# Mutations in a minibinder against a DUF2833 domain-containing protein

The target is a DUF2833 domain-containing protein, or possibly one domain of it: MPQVRLSQAEDCVSLAGQLRSADLKELQAHGVTPEKALTVGYEASTPCYTIEHEGEPVAMFGVSPLTVGVPKQTGAVWLLGSDRIKDIRTRFLRESRQWLEEISKPYALLANVVHEENALHIRWLQFLGFTFVRKVSPFIEFARIS

The starting design is a 78-residue minibinder: EELTFEEKFNIVRDFFNFFKYKMPPSARKHFRFELRTEGDEIYLKISDDEETEIFRASQEEFWSFLRELLRLLWRRNR

All structures and effects here come from computer prediction, and real binding may differ.

The binder's helix 1 lies across the target's strands, with F15, F18 and F19 meeting the region around target L109, A111 and N112. Helix 3 runs past target I145 and V133, where binder W74 makes a backbone-to-backbone hydrogen bond with target V133. Near the binder's N-terminus, E1 and E7 form salt bridges with target K72.

Each mutant is made from, and compared with, the template, meaning the best design so far. Mutations are always in the binder, and target residues are marked as such.

1. Problem: Rate F19→H + R67→K + L73→F as positive, negative or null for predicted affinity. Solution: Strongly negative, most likely. In the template, F19 of helix 1 rests on target A111, N112, V113 and E141, while R67 and L73 of helix 3 meet target I145 and V133. The mutant cannot be placed reliably. A more polar ring at 19 or extra bulk at 73 may be responsible, but the effects cannot be separated.

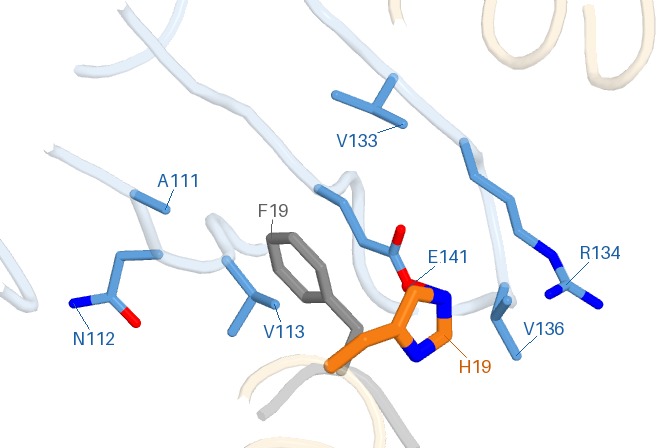
F19→H near target A111, N112, V113 and E141, with the old side chain gray, the new one orange and target residues blue. Throughout, dashed lines are the polar contacts of just the one model drawn; some don't hold up in repeat predictions, and the text doesn't count them.

2. Problem: Could you say whether the binder attaches better after A27→S + L73→F? Solution: No, it is predicted to attach far less well. A27 in helix 2 only grazes target V136, whereas L73 sits against target V133. No dependable binding position emerges. The recurrence of L73→F suggests that its ring fits poorly, though it is never tested alone.

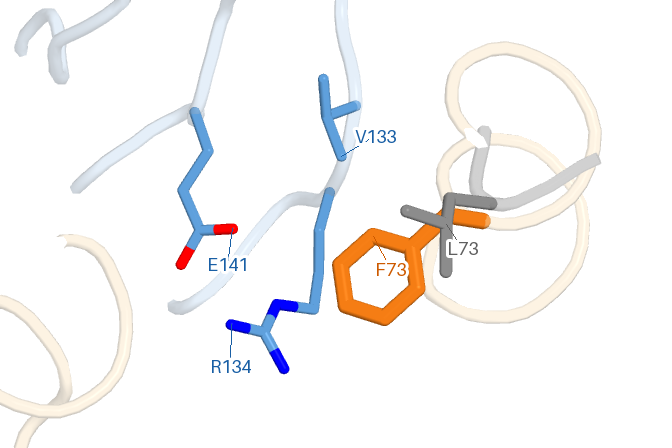
L73→F beside target V133, R134 and E141.

3. Problem: Would E7→R + L73→E hurt how the binder sticks? Solution: Yes, it is predicted to hurt badly, and the mutant's placement is uncertain. E7 in helix 1 pairs with target K72, so arginine brings like charges together. Glutamate at 73 puts a charge where leucine covered the nonpolar target V133. Either could explain the loss.

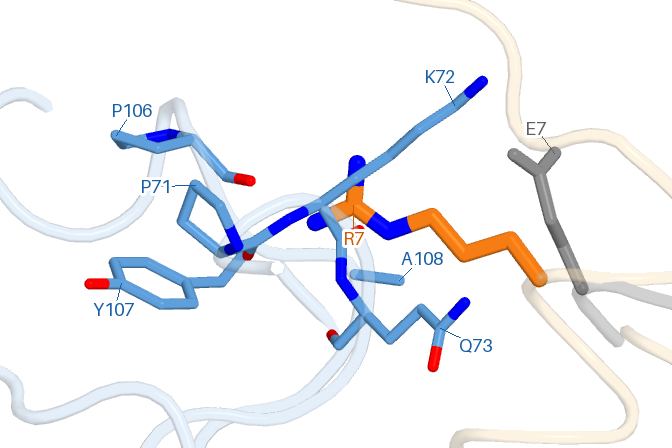
E7→R, overlaid on the template's pose, near target K72, Q73 and A108.

4. Problem: Does L3→H + E7→A weaken binding? Solution: Yes, greatly, according to the prediction. L3 in the N-terminal loop and E7 both lean on target K72. Histidine is less suited to lysine's hydrocarbon stem, and alanine cannot form a salt bridge. Losing both holds may be why no convincing complex forms.

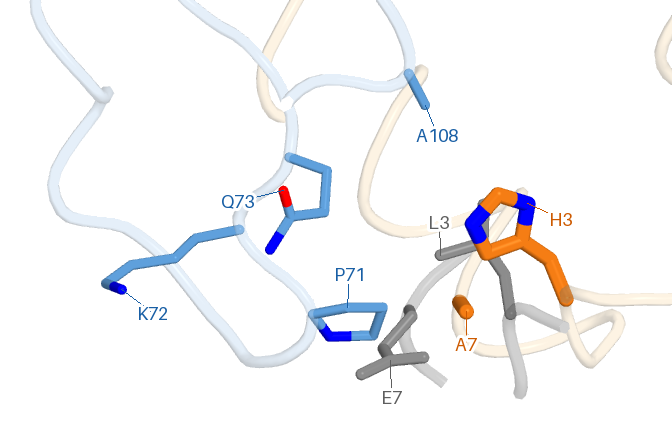
L3→H + E7→A near target P71, K72, Q73 and A108.

5. Problem: Is D14→Y + W63→S positive, negative or null for affinity? Solution: Very negative, most likely, with no trustworthy binding mode. D14 in helix 1 touches target L66, and W63 in helix 3 covers target A108 and I145. Tyrosine may crowd the first site, while small, polar serine would leave the second exposed.

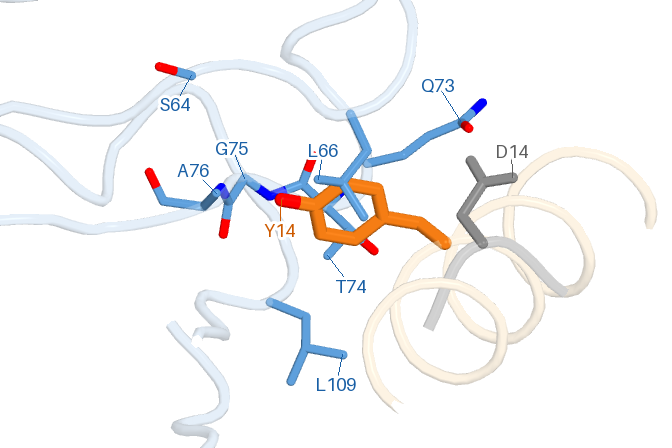
D14→Y, overlaid on the template's pose, near target L66, T74 and A76.

6. Problem: After E7→L + W63→I, does the binder attach better than before? Solution: No, attachment is expected to be much poorer, and its geometry is unresolved. Leucine gives up the salt bridge to target K72. Isoleucine keeps position 63 hydrophobic but probably cannot span target A108 and I145 as tryptophan does.

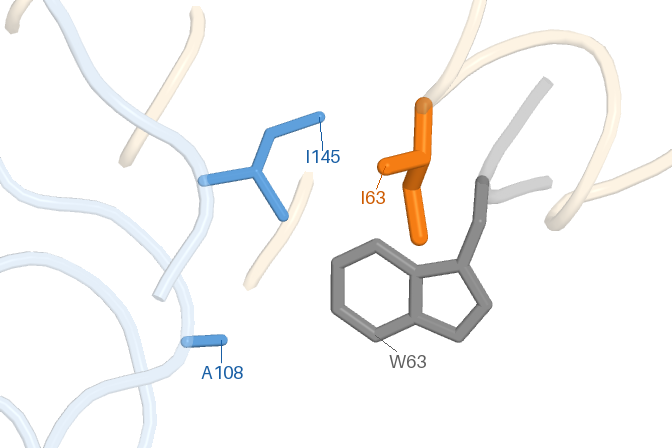
W63→I, overlaid on the template's pose, beside target A108 and I145.

7. Problem: Would F19→H + R67→W hurt the binder's grip? Solution: Yes, a large loss is predicted, with no reliable docking. Histidine again replaces the phenylalanine by target A111 and V113, and a rigid ring replaces the flexible arginine on target I145. The repeat hints that position 19 needs more hydrophobic surface than histidine offers, although R67→W may contribute.

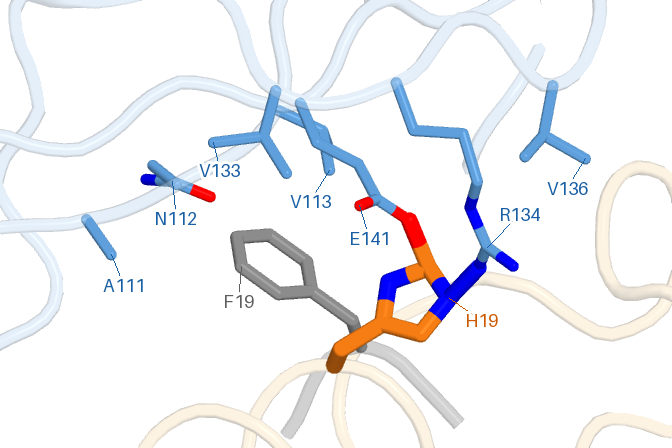
F19→H among target A111, N112, V113 and E141.

8. Problem: Does I11→L + N77→S weaken binding? Solution: No, it is predicted to strengthen it greatly. In helix 1, L11 keeps isoleucine's contacts with target Q73, A108 and L109 and adds target T74. At the end of helix 3, S77 stays against target R134 and gains a hydrogen bond to the backbone of target K135. Binder F15, F18 and W74 also reach target V133, A111 and I140 respectively, while W63 leaves target A108 and L70 leaves target A143. A closer fit at both ends plausibly explains the gain, though neither mutation can claim it alone. This mutant becomes the template.

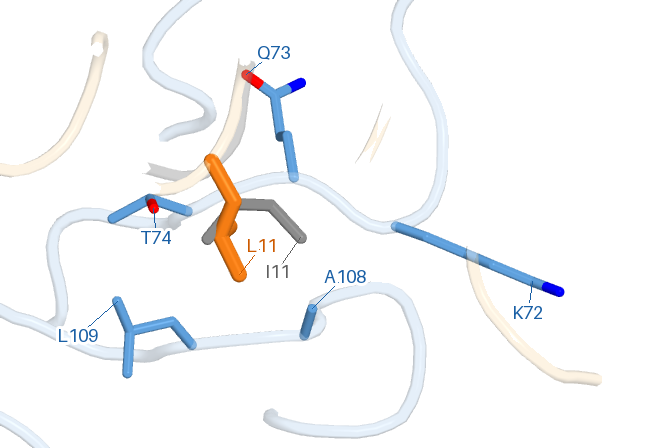
I11→L beside target Q73, T74, A108 and L109.

9. Problem: Rate W63→M as positive, negative or null for affinity. Solution: Sharply negative, most likely. W63 now rests on target I145, and with methionine the binder has no well-defined position. As this is the only mutation, hydrophobicity alone appears insufficient here. The broad, rigid indole ring probably matters.

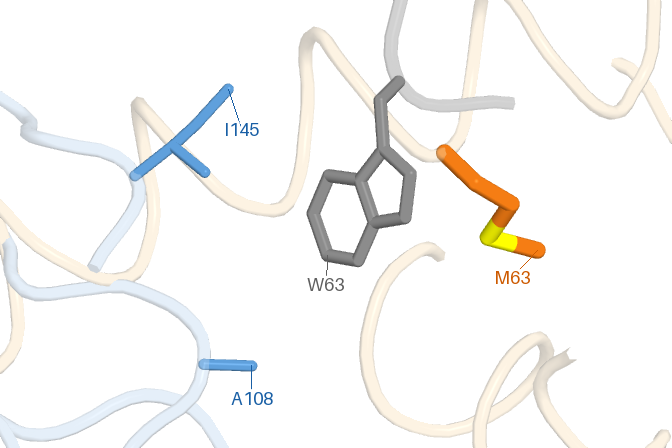
W63→M, overlaid on the template's pose, near target A108 and I145.

10. Problem: Could you say whether E1→R + F19→L + F31→M improves attachment? Solution: No, the computed attachment is far weaker. Residue 1 still just brushes target K72, and M31 in strand 1 keeps the contact with target R134. L19, however, retains only target E141, losing target A111, N112 and V113, and binder L11 slips off target Q73 and T74. The smaller side chain at 19 is the likeliest cause, though it is not isolated.

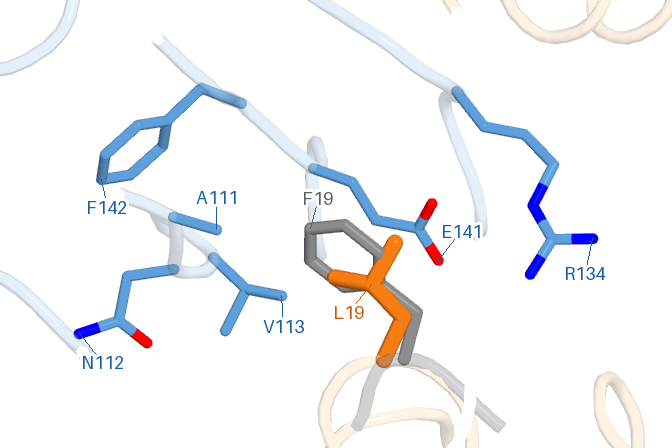
F19→L near target A111, N112, V113 and E141.

11. Problem: Would W63→Q hurt how the binder sticks? Solution: Yes, it is predicted to hurt severely, leaving the binding mode in doubt. Glutamine offers a polar amide to the nonpolar target I145. Like serine, isoleucine and methionine, it lacks the large aromatic face this position seems to need.

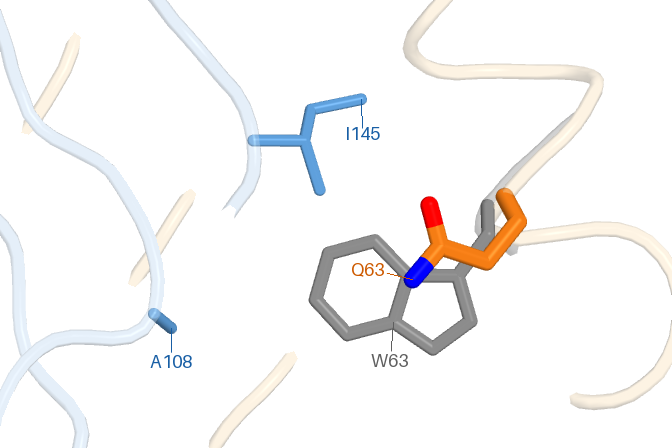
W63→Q beside target A108 and I145.

12. Problem: Does E1→M + Q59→S weaken binding? Solution: Yes, by a wide margin in the prediction. E1 only skims target K72, and neither M1 nor either residue at loop position 59 holds a lasting target contact. Yet the binder shifts, with L3 leaving target K72 and L11 leaving target T74 and A108. The mutated residues' own contacts do not explain this.

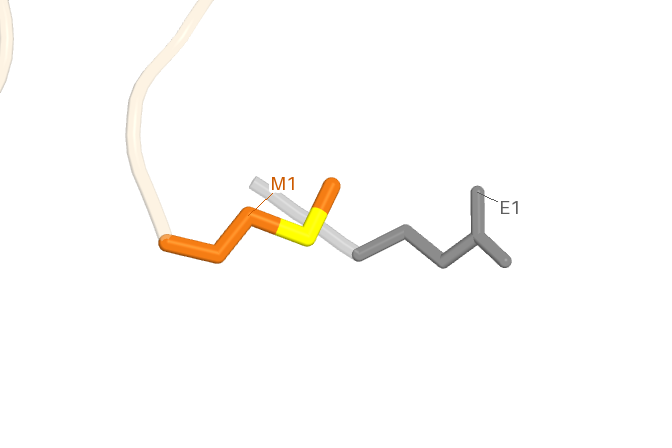
E1→M, with the template overlaid on the mutant's pose and no target residue near enough to draw.

13. Problem: Is F15→L positive, negative or null for affinity? Solution: Positive, most likely. In helix 1, F15 touches target L109, A111, V133 and A143, whereas L15 keeps only target L109. Binder L11 also loses target Q73, T74 and A108. In exchange, D14 hydrogen-bonds to target T67, F19 reaches target V133, and P24 meets target F139. The smaller side chain may let the helix settle more favorably, so a residue can lose contacts and still help. This mutant is the new template.

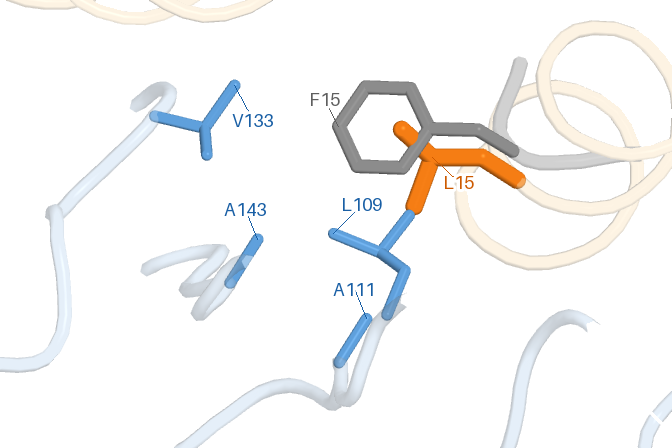
F15→L among target L109, A111, V133 and A143.

14. Problem: After K22→M, does the binder attach better? Solution: No, it is expected to attach less well. Methionine preserves the contact that K22, late in helix 1, makes with target V113. However, the bond from binder D14 to target T67 disappears, F19 leaves target V113, and P24 leaves target F139. Lysine's charged tip may help position the helix, though the contacts do not show how.

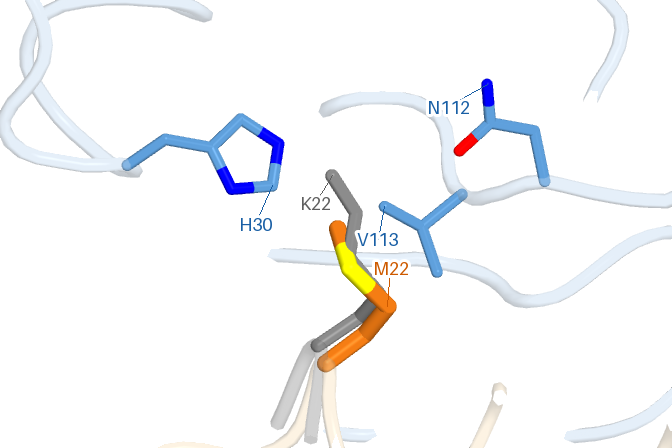
K22→M near target H30, N112 and V113.

15. Problem: Would F19→W + D49→R + L70→F hurt the binder's grip? Solution: No, it is actually predicted to help. W19 keeps target A111, V133 and E141, trades target V113 for A143, and hydrogen-bonds to the backbone of target N112, which phenylalanine's ring cannot do. In helix 3, F70 extends leucine's contact with target V133 to target L109 and A143. Loop position 49 has no stable target contact before or after. Binder W63 regains target A108 and S77 settles against target K135, while L73 loses a contact with target R134. The larger rings plausibly fill space left by F15→L, but the credit cannot be divided. All three mutations enter the template.

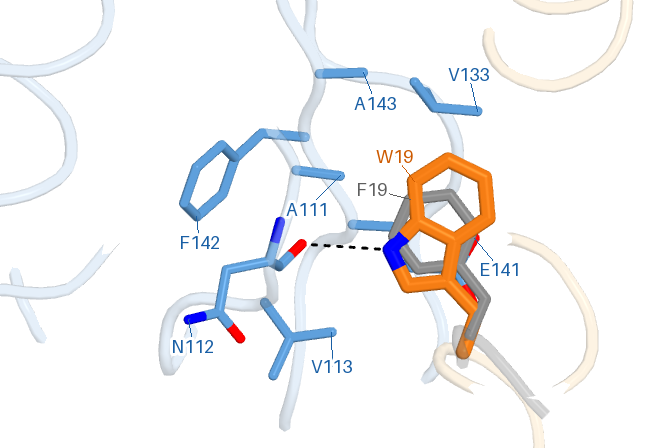
F19→W among target A111, N112, V133, E141 and A143.

16. Problem: Does L3→D + E7→R + F70→V weaken binding? Solution: Yes, heavily, in a prediction that yields no credible placement. Aspartate puts a charge where L3 lies on target K72 and A108, and valine is probably too short to cover target L109, V133 and A143 as F70 does. E7 no longer has a persistent target contact, so its replacement is a less obvious cause.

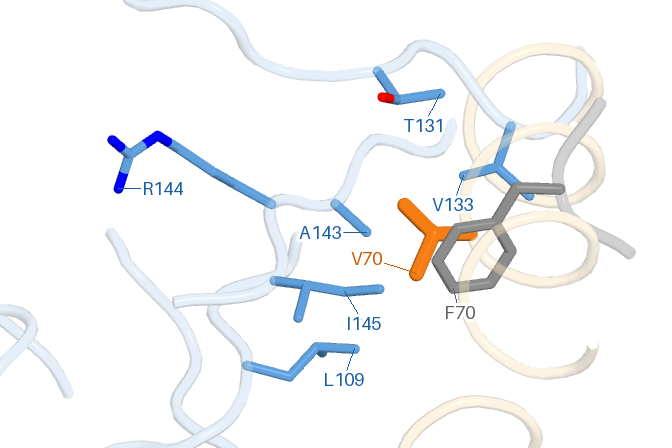
F70→V, overlaid on the template's pose, near target L109, V133 and A143.

17. Problem: Rate F16→W + A27→V + S77→Y as positive, negative or null for affinity. Solution: Strongly negative, most likely, and the complex is poorly defined. F16 in helix 1 and A27 lightly touch target R134 and V136 respectively, while S77 bonds to the backbone of target K135. Every replacement is larger, so crowding is plausible, and tyrosine's hydroxyl would probably lie too far out to keep serine's bond.

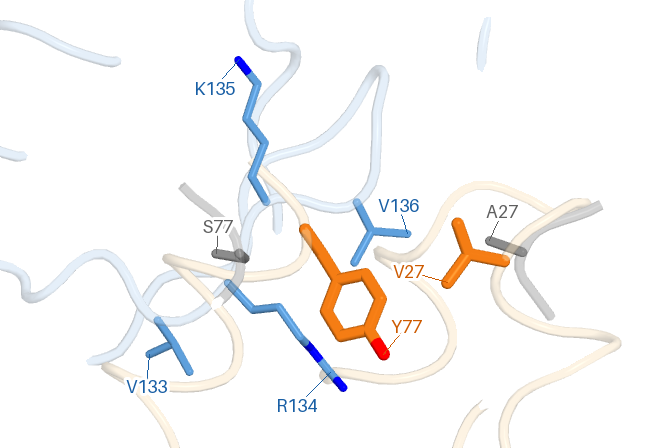
S77→Y + A27→V, overlaid on the template's pose, near target R134, K135 and V136.

18. Problem: Could you say whether the binder attaches better after L3→M + F18→L + F31→K? Solution: No, it is predicted to attach far less well, with no secure position. Leucine shrinks the F18 side chain that covers target L66, A76 and N112, and lysine at 31 brings positive charge toward target R134. L3→M, beside target K72 and A108, is chemically milder, but any of them may contribute.

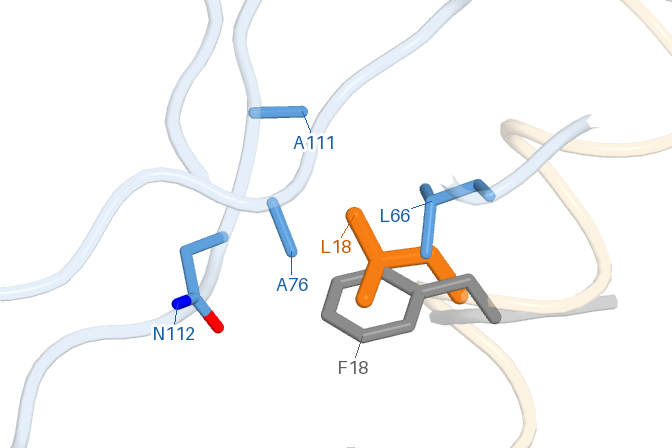
F18→L, overlaid on the template's pose, near target L66, A76 and N112.

The best design is mutant 15, which carries I11→L + F15→L + F19→W + D49→R + L70→F + N77→S. It has a confidently modelled interface and is predicted to bind far better than the start.

Its sequence is: EELTFEEKFNLVRDLFNFWKYKMPPSARKHFRFELRTEGDEIYLKISDREETEIFRASQEEFWSFLRELFRLLWRRSR

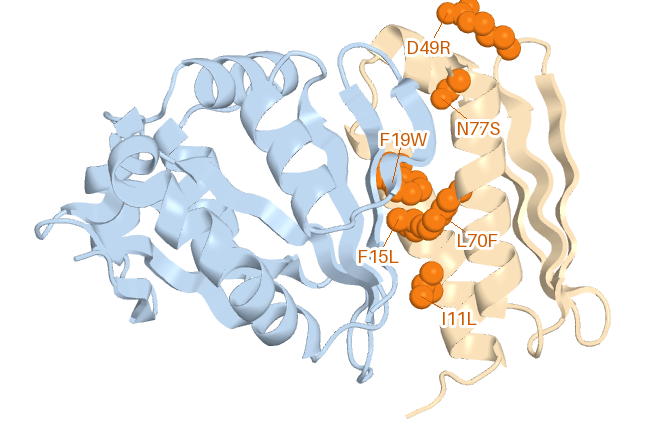
The final complex, with the target pale blue, the binder pale orange and side chains that differ from the start as orange spheres.

For this target, the predictions favor hydrophobic coverage of the strand surface formed by target L109, A111, V133, A143 and I145. Large aromatics at binder positions 19, 63 and 70 supply it, with leucines at 11 and 15 beside them. The evidence is most direct for tryptophan at 63, leucine over phenylalanine at 15, and lysine over methionine at 22, since these are tested singly. Binder F18 covers target L66 and A76, L73 rests on target V133, and L3 and F31 lie against target K72 and R134.

Hydrogen bonds complete the favored interface: binder D14 to target T67, and W19, W74 and S77 to the backbone of target N112, V133 and K135 respectively. The predictions argue against replacing W63 with a smaller side chain or K22 with methionine. Less directly, because the mutations come in combinations, they disfavor smaller or more polar residues at 18, 19 and 70, a ring or a charge at 73, and bulk at 77.